# Redesigning a nanobody against the toxin YoeB

Target, toxin YoeB from Epilithimonas: MARRRKLNWQFEAQQDRKEIFQYWNKKNKSKEYSKRLNQLFRRKTEALKDFPYNGHTTNLENVRVLVIEKYLIVYEIFEQEVLISRIWDGRRNPEILKLK

Starting nanobody, numbered sequentially along the chain: EVQLVESGGGLVQAGGSLRLFCAASGFTISDYNMAWLRQAPGKRREWVAYIRTDGTTYYADSVRDRFTISRDNAKNTVSLQMNSLKPEDTAIYFCAASTWYQGGLIIVEAVFEHWGQGTQVTVSS

The predicted pose of the binder on its target:
């Protein structure tokens, strides 16, 4: 009997998301794209509560990735939760992308 | 046509060395982050070494200080120098290329755009 996991967003992932939306709002002088991107992020990450293993595998056993537009959404799978850890722009130099 | 072709594999005794080469054709590697991955029989593929377009390198813990990844953009090649080889290093070694940046701790196979066919490395005890 499998229990549905809770979905949580790490502080760092919340900051990554905020910065992504601020970038597009400023560049486009409009919130249209960031609103659509937010809806897509929410829809895809909410599905992980039921299907936590649907994301792409990584070199870390409990860590998987959703690829959404140009972004990598890194998440960790635990017994009772899925933790959204970071959101990474796959086209940027990742000097700051770290899991610990 | 886009291709990555690995070479340099073979049979070597434990403690020995091998150098693998990966030649790219149909595209220039200067715009690509390059990686070596390996797959032992019956096991999932694991990354080994990664080199970014700017030359920054990352290694899996199991090969750190023994393997060295290098790129030669002028020759359109990537190499993997493997020293102090162990039986556990026995695998098919693959070269792969991606325009996606992935950092050193997380390697996502799904974003590699071009793959070689692999070259066998066998390390006997």
């Amino acid at each position: 009997m499998a229990r549905r996991r809770k979905l949580n967003w790490q502080f760092e992932a919340q900051q990554d998301r905020k910065e992504i939306f601020q970038y597009w709002n400023k560049k486009n002088k409009s919130k249209e794209y960031s609103k659509r991107l937010n809806q897509l992020f929410r829809r895809k990450t909410e599905a992980l509560k039921d299907f936590p293993y649907n994301g792409h595998t990584t070199n870390l056993e409990n860590v998987r990735v959703l690829v959404i537009e140009k972004y990598l959404i890194v998440y960790e799978i635990f017994e009772q939760e899925v933790l959204i850890s970071r959101i990474w722009d796959g086209r940027r130099n990742p000097e700051i992308l770290k899991l610990k | 046509e886009v291709q990555l072709v690995e070479s340099g594999g073979g049979l070597v005794q434990a403690g020995g060395s091998l150098r693998l080469f990966c030649a790219a054709s149909g595209f220039t590697i200067s715009d690509y982050n390059m990686a070596w991955l390996r797959q032992a029989p019956g096991k999932r593929r694991e990354w080994v070494a990664y080199i970014r377009t700017d030359g920054t390198t990352y290694y899996a813990d199991s090969v750190r200080d023994r393997f060295t990844i290098s790129r030669d953009n002028a020759k359109n090649t990537v190499s993997l120098q493997m020293n102090s080889l162990k039986p556990e290093d026995t695998a098919i070694y693959f070269c792969a290329a991606s325009t996606w940046y992935q950092g050193g701790l997380i390697i996502v196979e799904a974003v590699f755009e071009h793959w070689g066919q692999g070259t066998q490395v066998t390390v006997s005890s």

All structures and binding effects here were computed predictions, not measurements.

## I107F and V111L

In the binder's CDR3 loop, I107 made backbone hydrogen bonds to target N59, while V111 grazed target V67 and L72. Owing to I107F and V111L, the predicted complex strengthened greatly, and this variant became the parent.

F107 kept the hydrogen bonds and added packing against N59, L111 settled on L72, and binder V108 gained target H56. The larger side chains probably filled space better, though neither was tested alone.

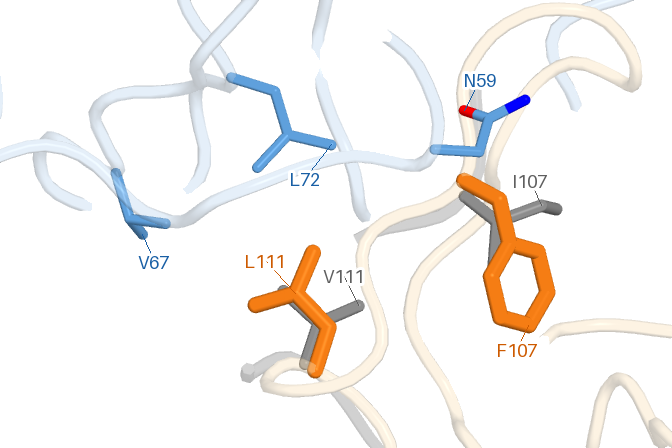
I107F and V111L with target N59, V67 and L72 (old side chains gray, new ones orange, target residues blue). Dashes in these pictures mark polar contacts in a single prediction; the discussion ignores those that don't recur across predictions.

## R52K, T53R, T99V and W100V

Binder R52 lay against target P94, T53 brushed N93, T99 hydrogen-bonded to R91, and W100 covered V67, K70, L72, G90 and R91. Judged against the parent, this variant's predicted hold was far looser.

K52 and R53 found no lasting contact, V99 only grazed target G90, and V100 packed against G90 alone. Losing tryptophan's broad ring likely contributed.

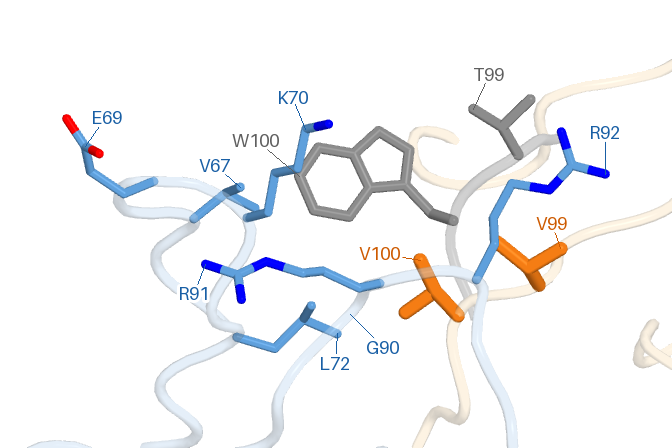
W100V and T99V with target V67, K70, L72, G90 and R91.

## R52K, Y101Q, L105V and F107S

Binder R52 touched target P94, and Y101 lay along target R91 to P94, its backbone bonded to W88 and G90. L105 and F107 both hydrogen-bonded to target N59. Modelled engagement was sharply reduced by the four changes.

The variant could not be placed reliably, so blaming the two lost aromatic rings remains a guess.

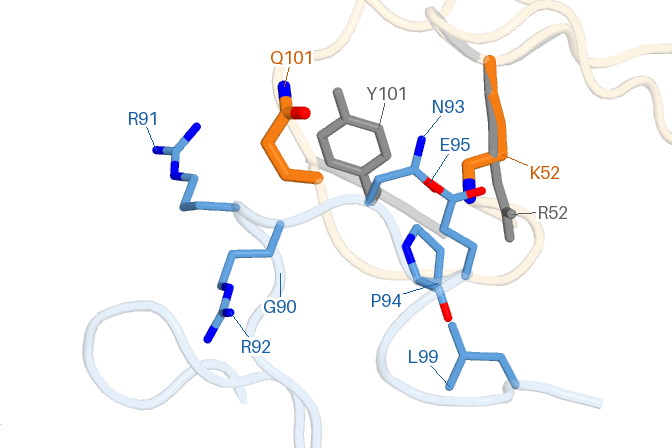
Y101Q and R52K, overlaid on the parent's pose, with target G90 to E95.

## W100E and F107Y

Binder W100 covered the target patch around V67 and L72, and F107 held target N59. The variant's predicted interaction lost much of the parent's strength.

No dependable binding geometry emerged. A charged glutamate was plausibly a poor match for those hydrophobic residues, but the tyrosine may also have mattered.

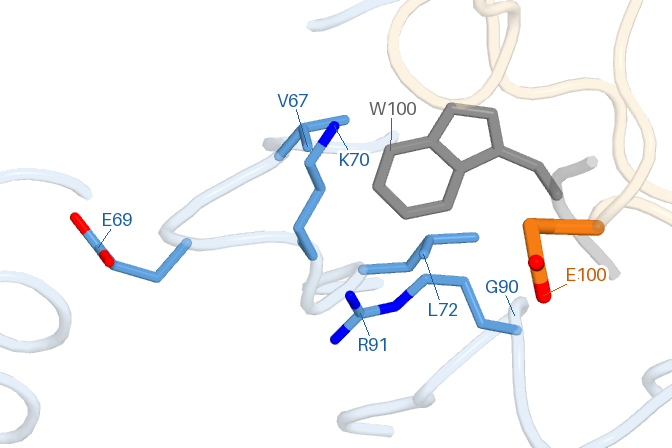
W100E with target V67, E69, K70 and L72.

## T99V and G103L

Binder T99 hydrogen-bonded to target R91, and G103 scarcely reached target L99. With T99V and G103L, predicted affinity rose steeply, and both were carried forward.

V99 traded the hydrogen bond for packing on R91, while L103 lay against target R86 and W88. Binder D54 also no longer sat near the like-charged target E95. Leucine probably helped by covering surface that glycine could not, although its share was not isolated.

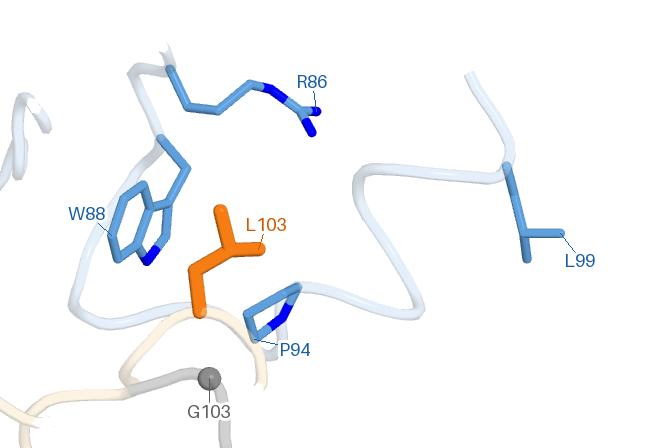
G103L with target R86, W88, P94 and L99.

## L105E and F107P

Both original residues used their backbones to hydrogen-bond to target N59. Owing to these changes, the modelled complex weakened severely.

Its arrangement was uncertain. Proline lacks a backbone NH, so it may have broken the pairing with N59.

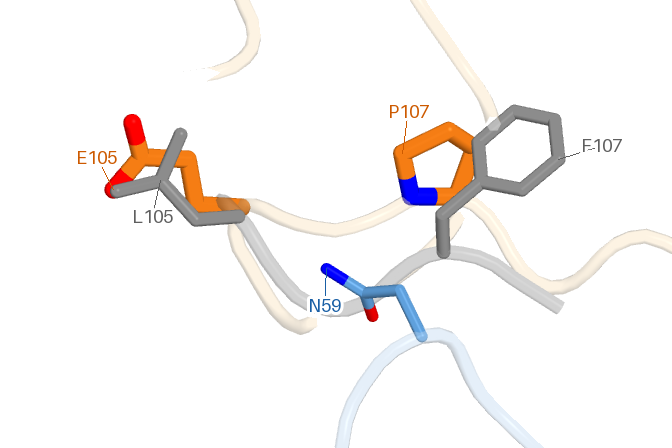
F107P and L105E, overlaid on the parent's pose, with target N59.

## I106P and F107G

Binder I106 rested on target T58 and V74, next to where F107 met N59. Compared with the parent's, this variant's expected hold was much looser.

There were no trustworthy contacts to inspect. A rigid proline beside a flexible glycine could have distorted the segment while also removing hydrophobic bulk.

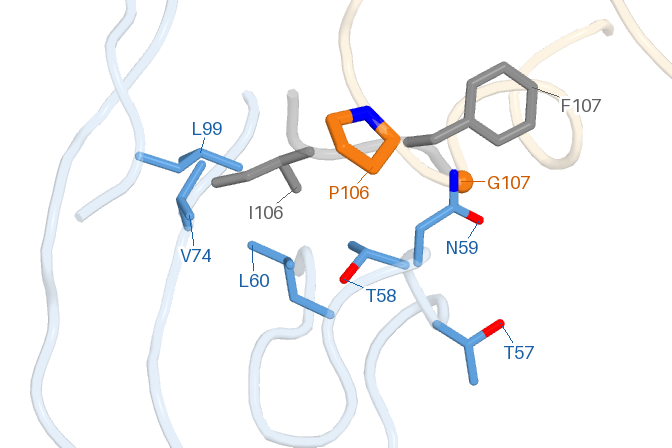
I106P and F107G with target T58, N59 and V74.

## Y101F, F107Q, V108Y and A110R

Binder Y101 lined target R91 to P94, F107 met N59, V108 touched H56 and V65, and A110 touched H56. The combined effect was a large drop in predicted engagement.

The binding mode was unresolved. Tyrosine and arginine may have been too bulky near H56, one of several possible causes.

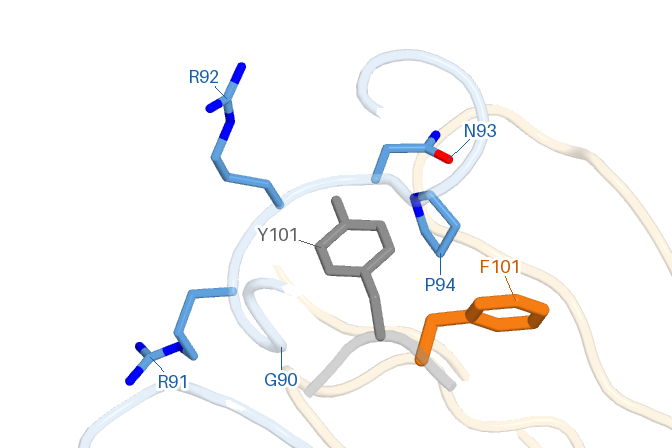
Y101F, overlaid on the parent's pose, with target G90 to P94.

## L103V and F107Y

Binder L103 spanned target R86 and W88, and F107 sat against target N59. The computed interaction lost considerable strength against the parent.

Y107 kept the same contacts, whereas V103 touched target W88 and P94 but lost R86. That points toward valine's shorter reach, without clearing tyrosine's extra hydroxyl.

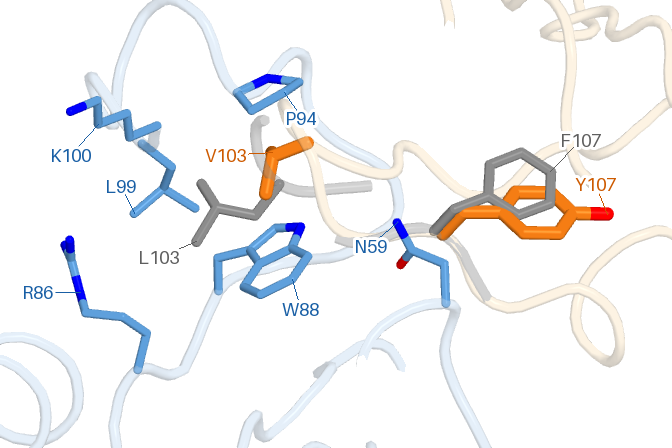
L103V and F107Y with target N59, R86, W88 and P94.

## R52H, W100I, Y101A and L103I

In the parent, R52 formed a salt bridge with target E95, W100 and Y101 flanked target G90 and R91, and L103 covered R86 and W88. With all four replaced, predicted affinity fell sharply.

A101 kept its backbone bonds but lost its packing, and I100 retained only target L72 and G90. The salt bridge and the R86 contact also disappeared. New contacts, including a hydrogen bond from H52 to the backbone of target R92, apparently could not compensate.

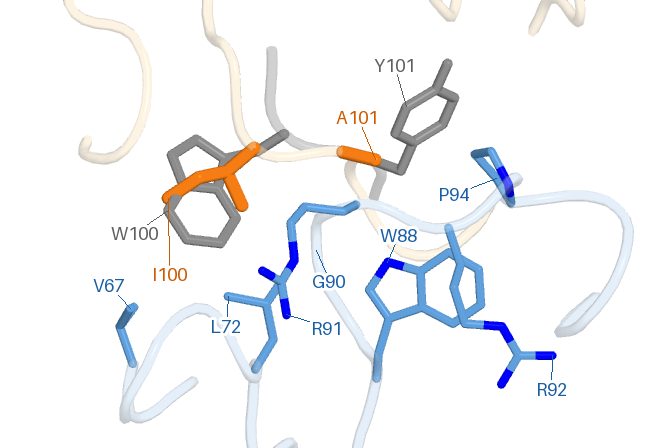
Y101A and W100I with target V67, L72, G90, R91 and P94.

## Y58K, W100Y, Q102S and L105Y

Binder Y58 grazed target E95, Q102 brushed W88 and P94, L105 bonded to N59, and W100 filled its usual patch. Owing to these changes, the predicted complex weakened.

K58 and S102 contributed little contact, and Y105 kept the backbone bond. Y100 held target L72, G90 and R91 but lost V67 and K70, suggesting that a single ring was too small.

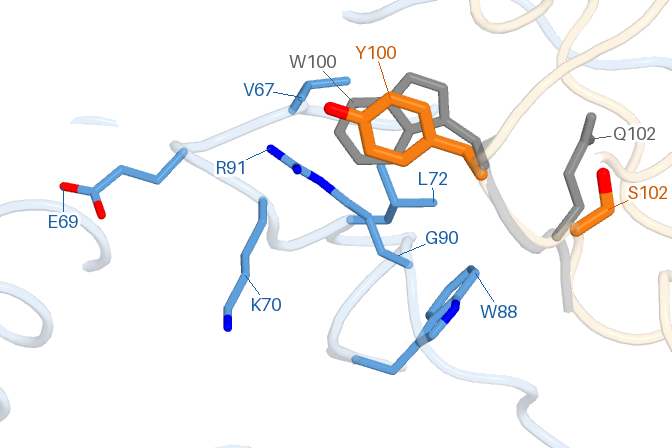
W100Y and Q102S with target V67, K70, L72 and W88.

## D54K, Y101F, I106T and F107W

Binder D54 hydrogen-bonded to target N93, Y101 lined the same target loop, I106 touched T58 and V74, and F107 held N59. Judged against the parent, the modelled grip was far looser.

The nanobody had no convincing placement, so the contacts could not explain the loss.

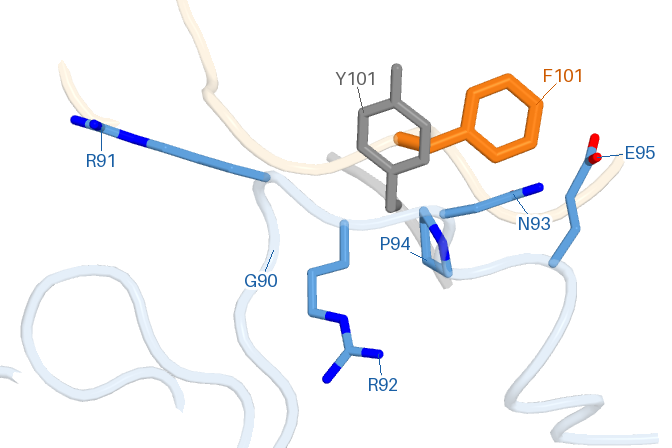
Y101F with target G90 to E95.

## Y101H and L103V

Binder Y101 ran along target R91 to P94, and L103 touched R86 and W88. Predicted engagement was greatly reduced relative to the parent.

H101 kept the bond to target G90 but lost W88, N93 and P94, and V103 again missed R86. Binder R52 also lost its packing on P94, and D54 its bond to N93. The smaller side chains probably supported this target loop less well.

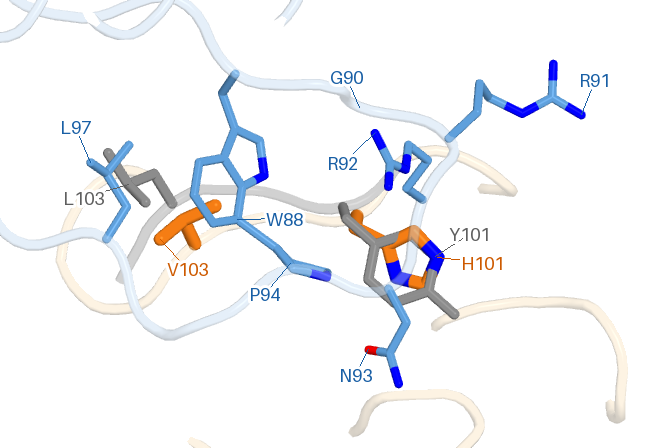
Y101H and L103V with target W88 and G90 to P94.

## D54G, T56A, Q102L and L105G

Binder D54 bonded to target N93, T56 had no consistent partner, Q102 skimmed W88 and P94, and L105 bonded to N59. The predicted interaction gained strength over the parent, and this variant took its place.

A56 now packed against target E95, G54 gave up its hydrogen bond, and L102 stayed peripheral. G105 kept the N59 bond, which needed only backbone. Removing a negative charge near E95 may have helped, as may the new packing.

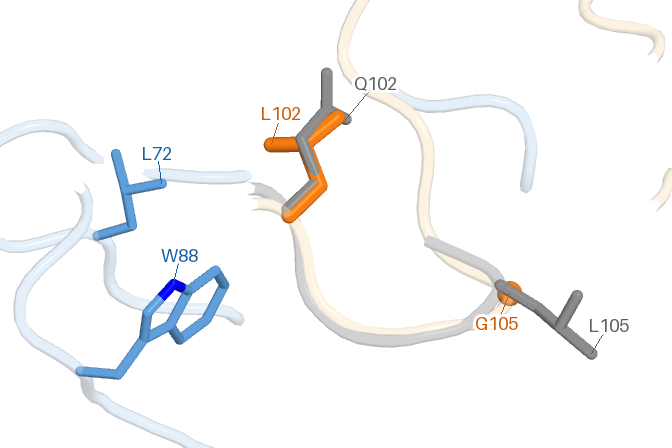
L105G and Q102L with target L72 and W88.

## W100S and L103Y

Binder W100 still reached from target V67 across to R91, and L103 now touched R86, W88 and P94. With W100S and L103Y, expected affinity fell steeply.

S100 merely grazed target G90, while Y103 kept R86 and W88. Binder R52 lost its salt bridge and V99 its packing. Vacating the tryptophan's patch was the likeliest cause.

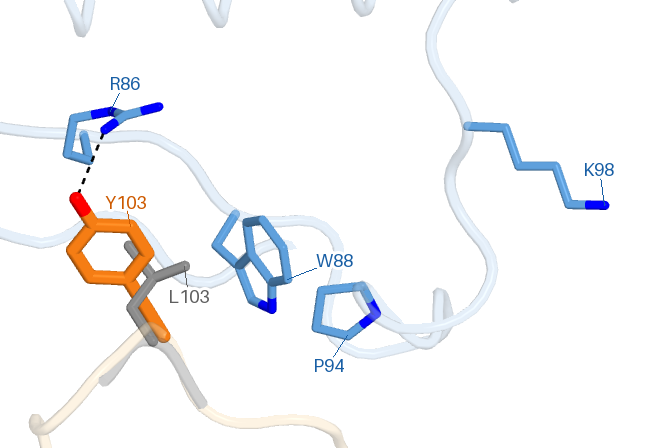
L103Y with target R86, W88 and P94.

## V99I and F107D

Binder V99 rested on target R91, and F107 on target N59. Owing to this pair of changes, the computed complex weakened drastically.

No reliable structure emerged. Aspartate may have been a poor substitute for a nonpolar ring, but the isoleucine's effect could not be separated.

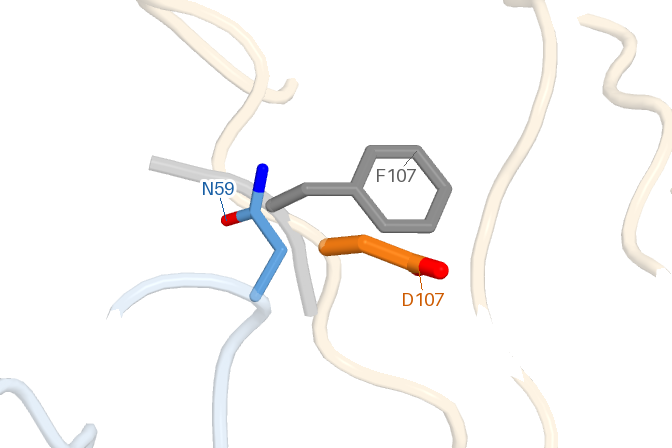
F107D with target N59.

## Y58F and L102P

Binder Y58 had no stable target contact, and L102 only skimmed target L72 and W88. Next to the parent's, the variant's predicted hold was looser.

The contacts hardly changed and did not explain this. Proline might have strained CDR3 between Y101 and L103.

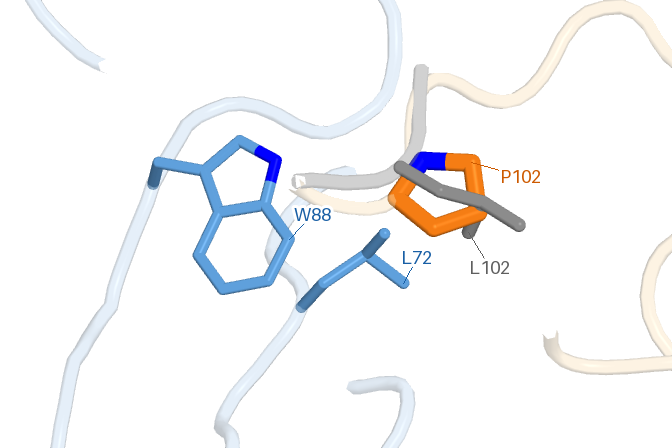
L102P with target L72 and W88.

## The final design

The best design came from the D54G, T56A, Q102L and L105G variant, which also carried I107F, V111L, T99V and G103L. It was predicted to bind far better than the start, with a confidently modelled interface.

Final sequence: EVQLVESGGGLVQAGGSLRLFCAASGFTISDYNMAWLRQAPGKRREWVAYIRTGGATYYADSVRDRFTISRDNAKNTVSLQMNSLKPEDTAIYFCAASVWYLLGGIFVEALFEHWGQGTQVTVSS

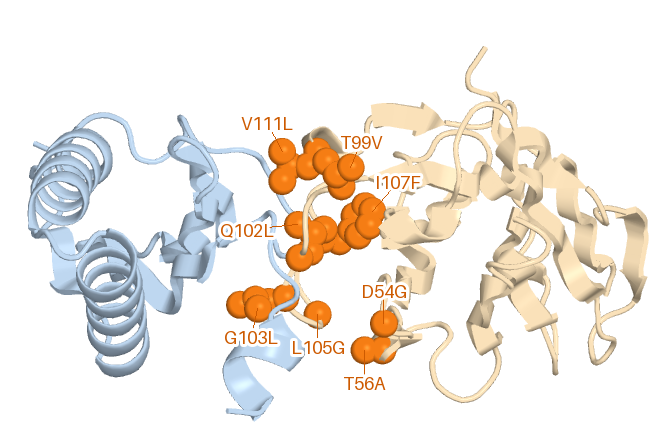
The final complex, with the target pale blue, the binder pale orange and side chains that differ from the start as orange spheres.

## What YoeB wants from a binder

The predictions favored a largely hydrophobic CDR3 anchored by backbone hydrogen bonds to target N59, W88 and G90. Three aromatic binder residues were central: W100 over target V67, K70 and L72, Y101 along target G90 to P94, and F107 against target N59.

Around them, the predictions favored binder L103 over target R86 and W88, and aliphatic side chains at binder positions 99, 106, 108, 110 and 111. In CDR2, R52 and a small A56 met target E95. Binder position 105 needed no side chain to make its bond.

Because changes always came in groups, the cautions are inferences. The predictions argued against shrinking binder W100, replacing Y101 or F107, shortening L103 to valine, or putting proline at 102, 106 or 107.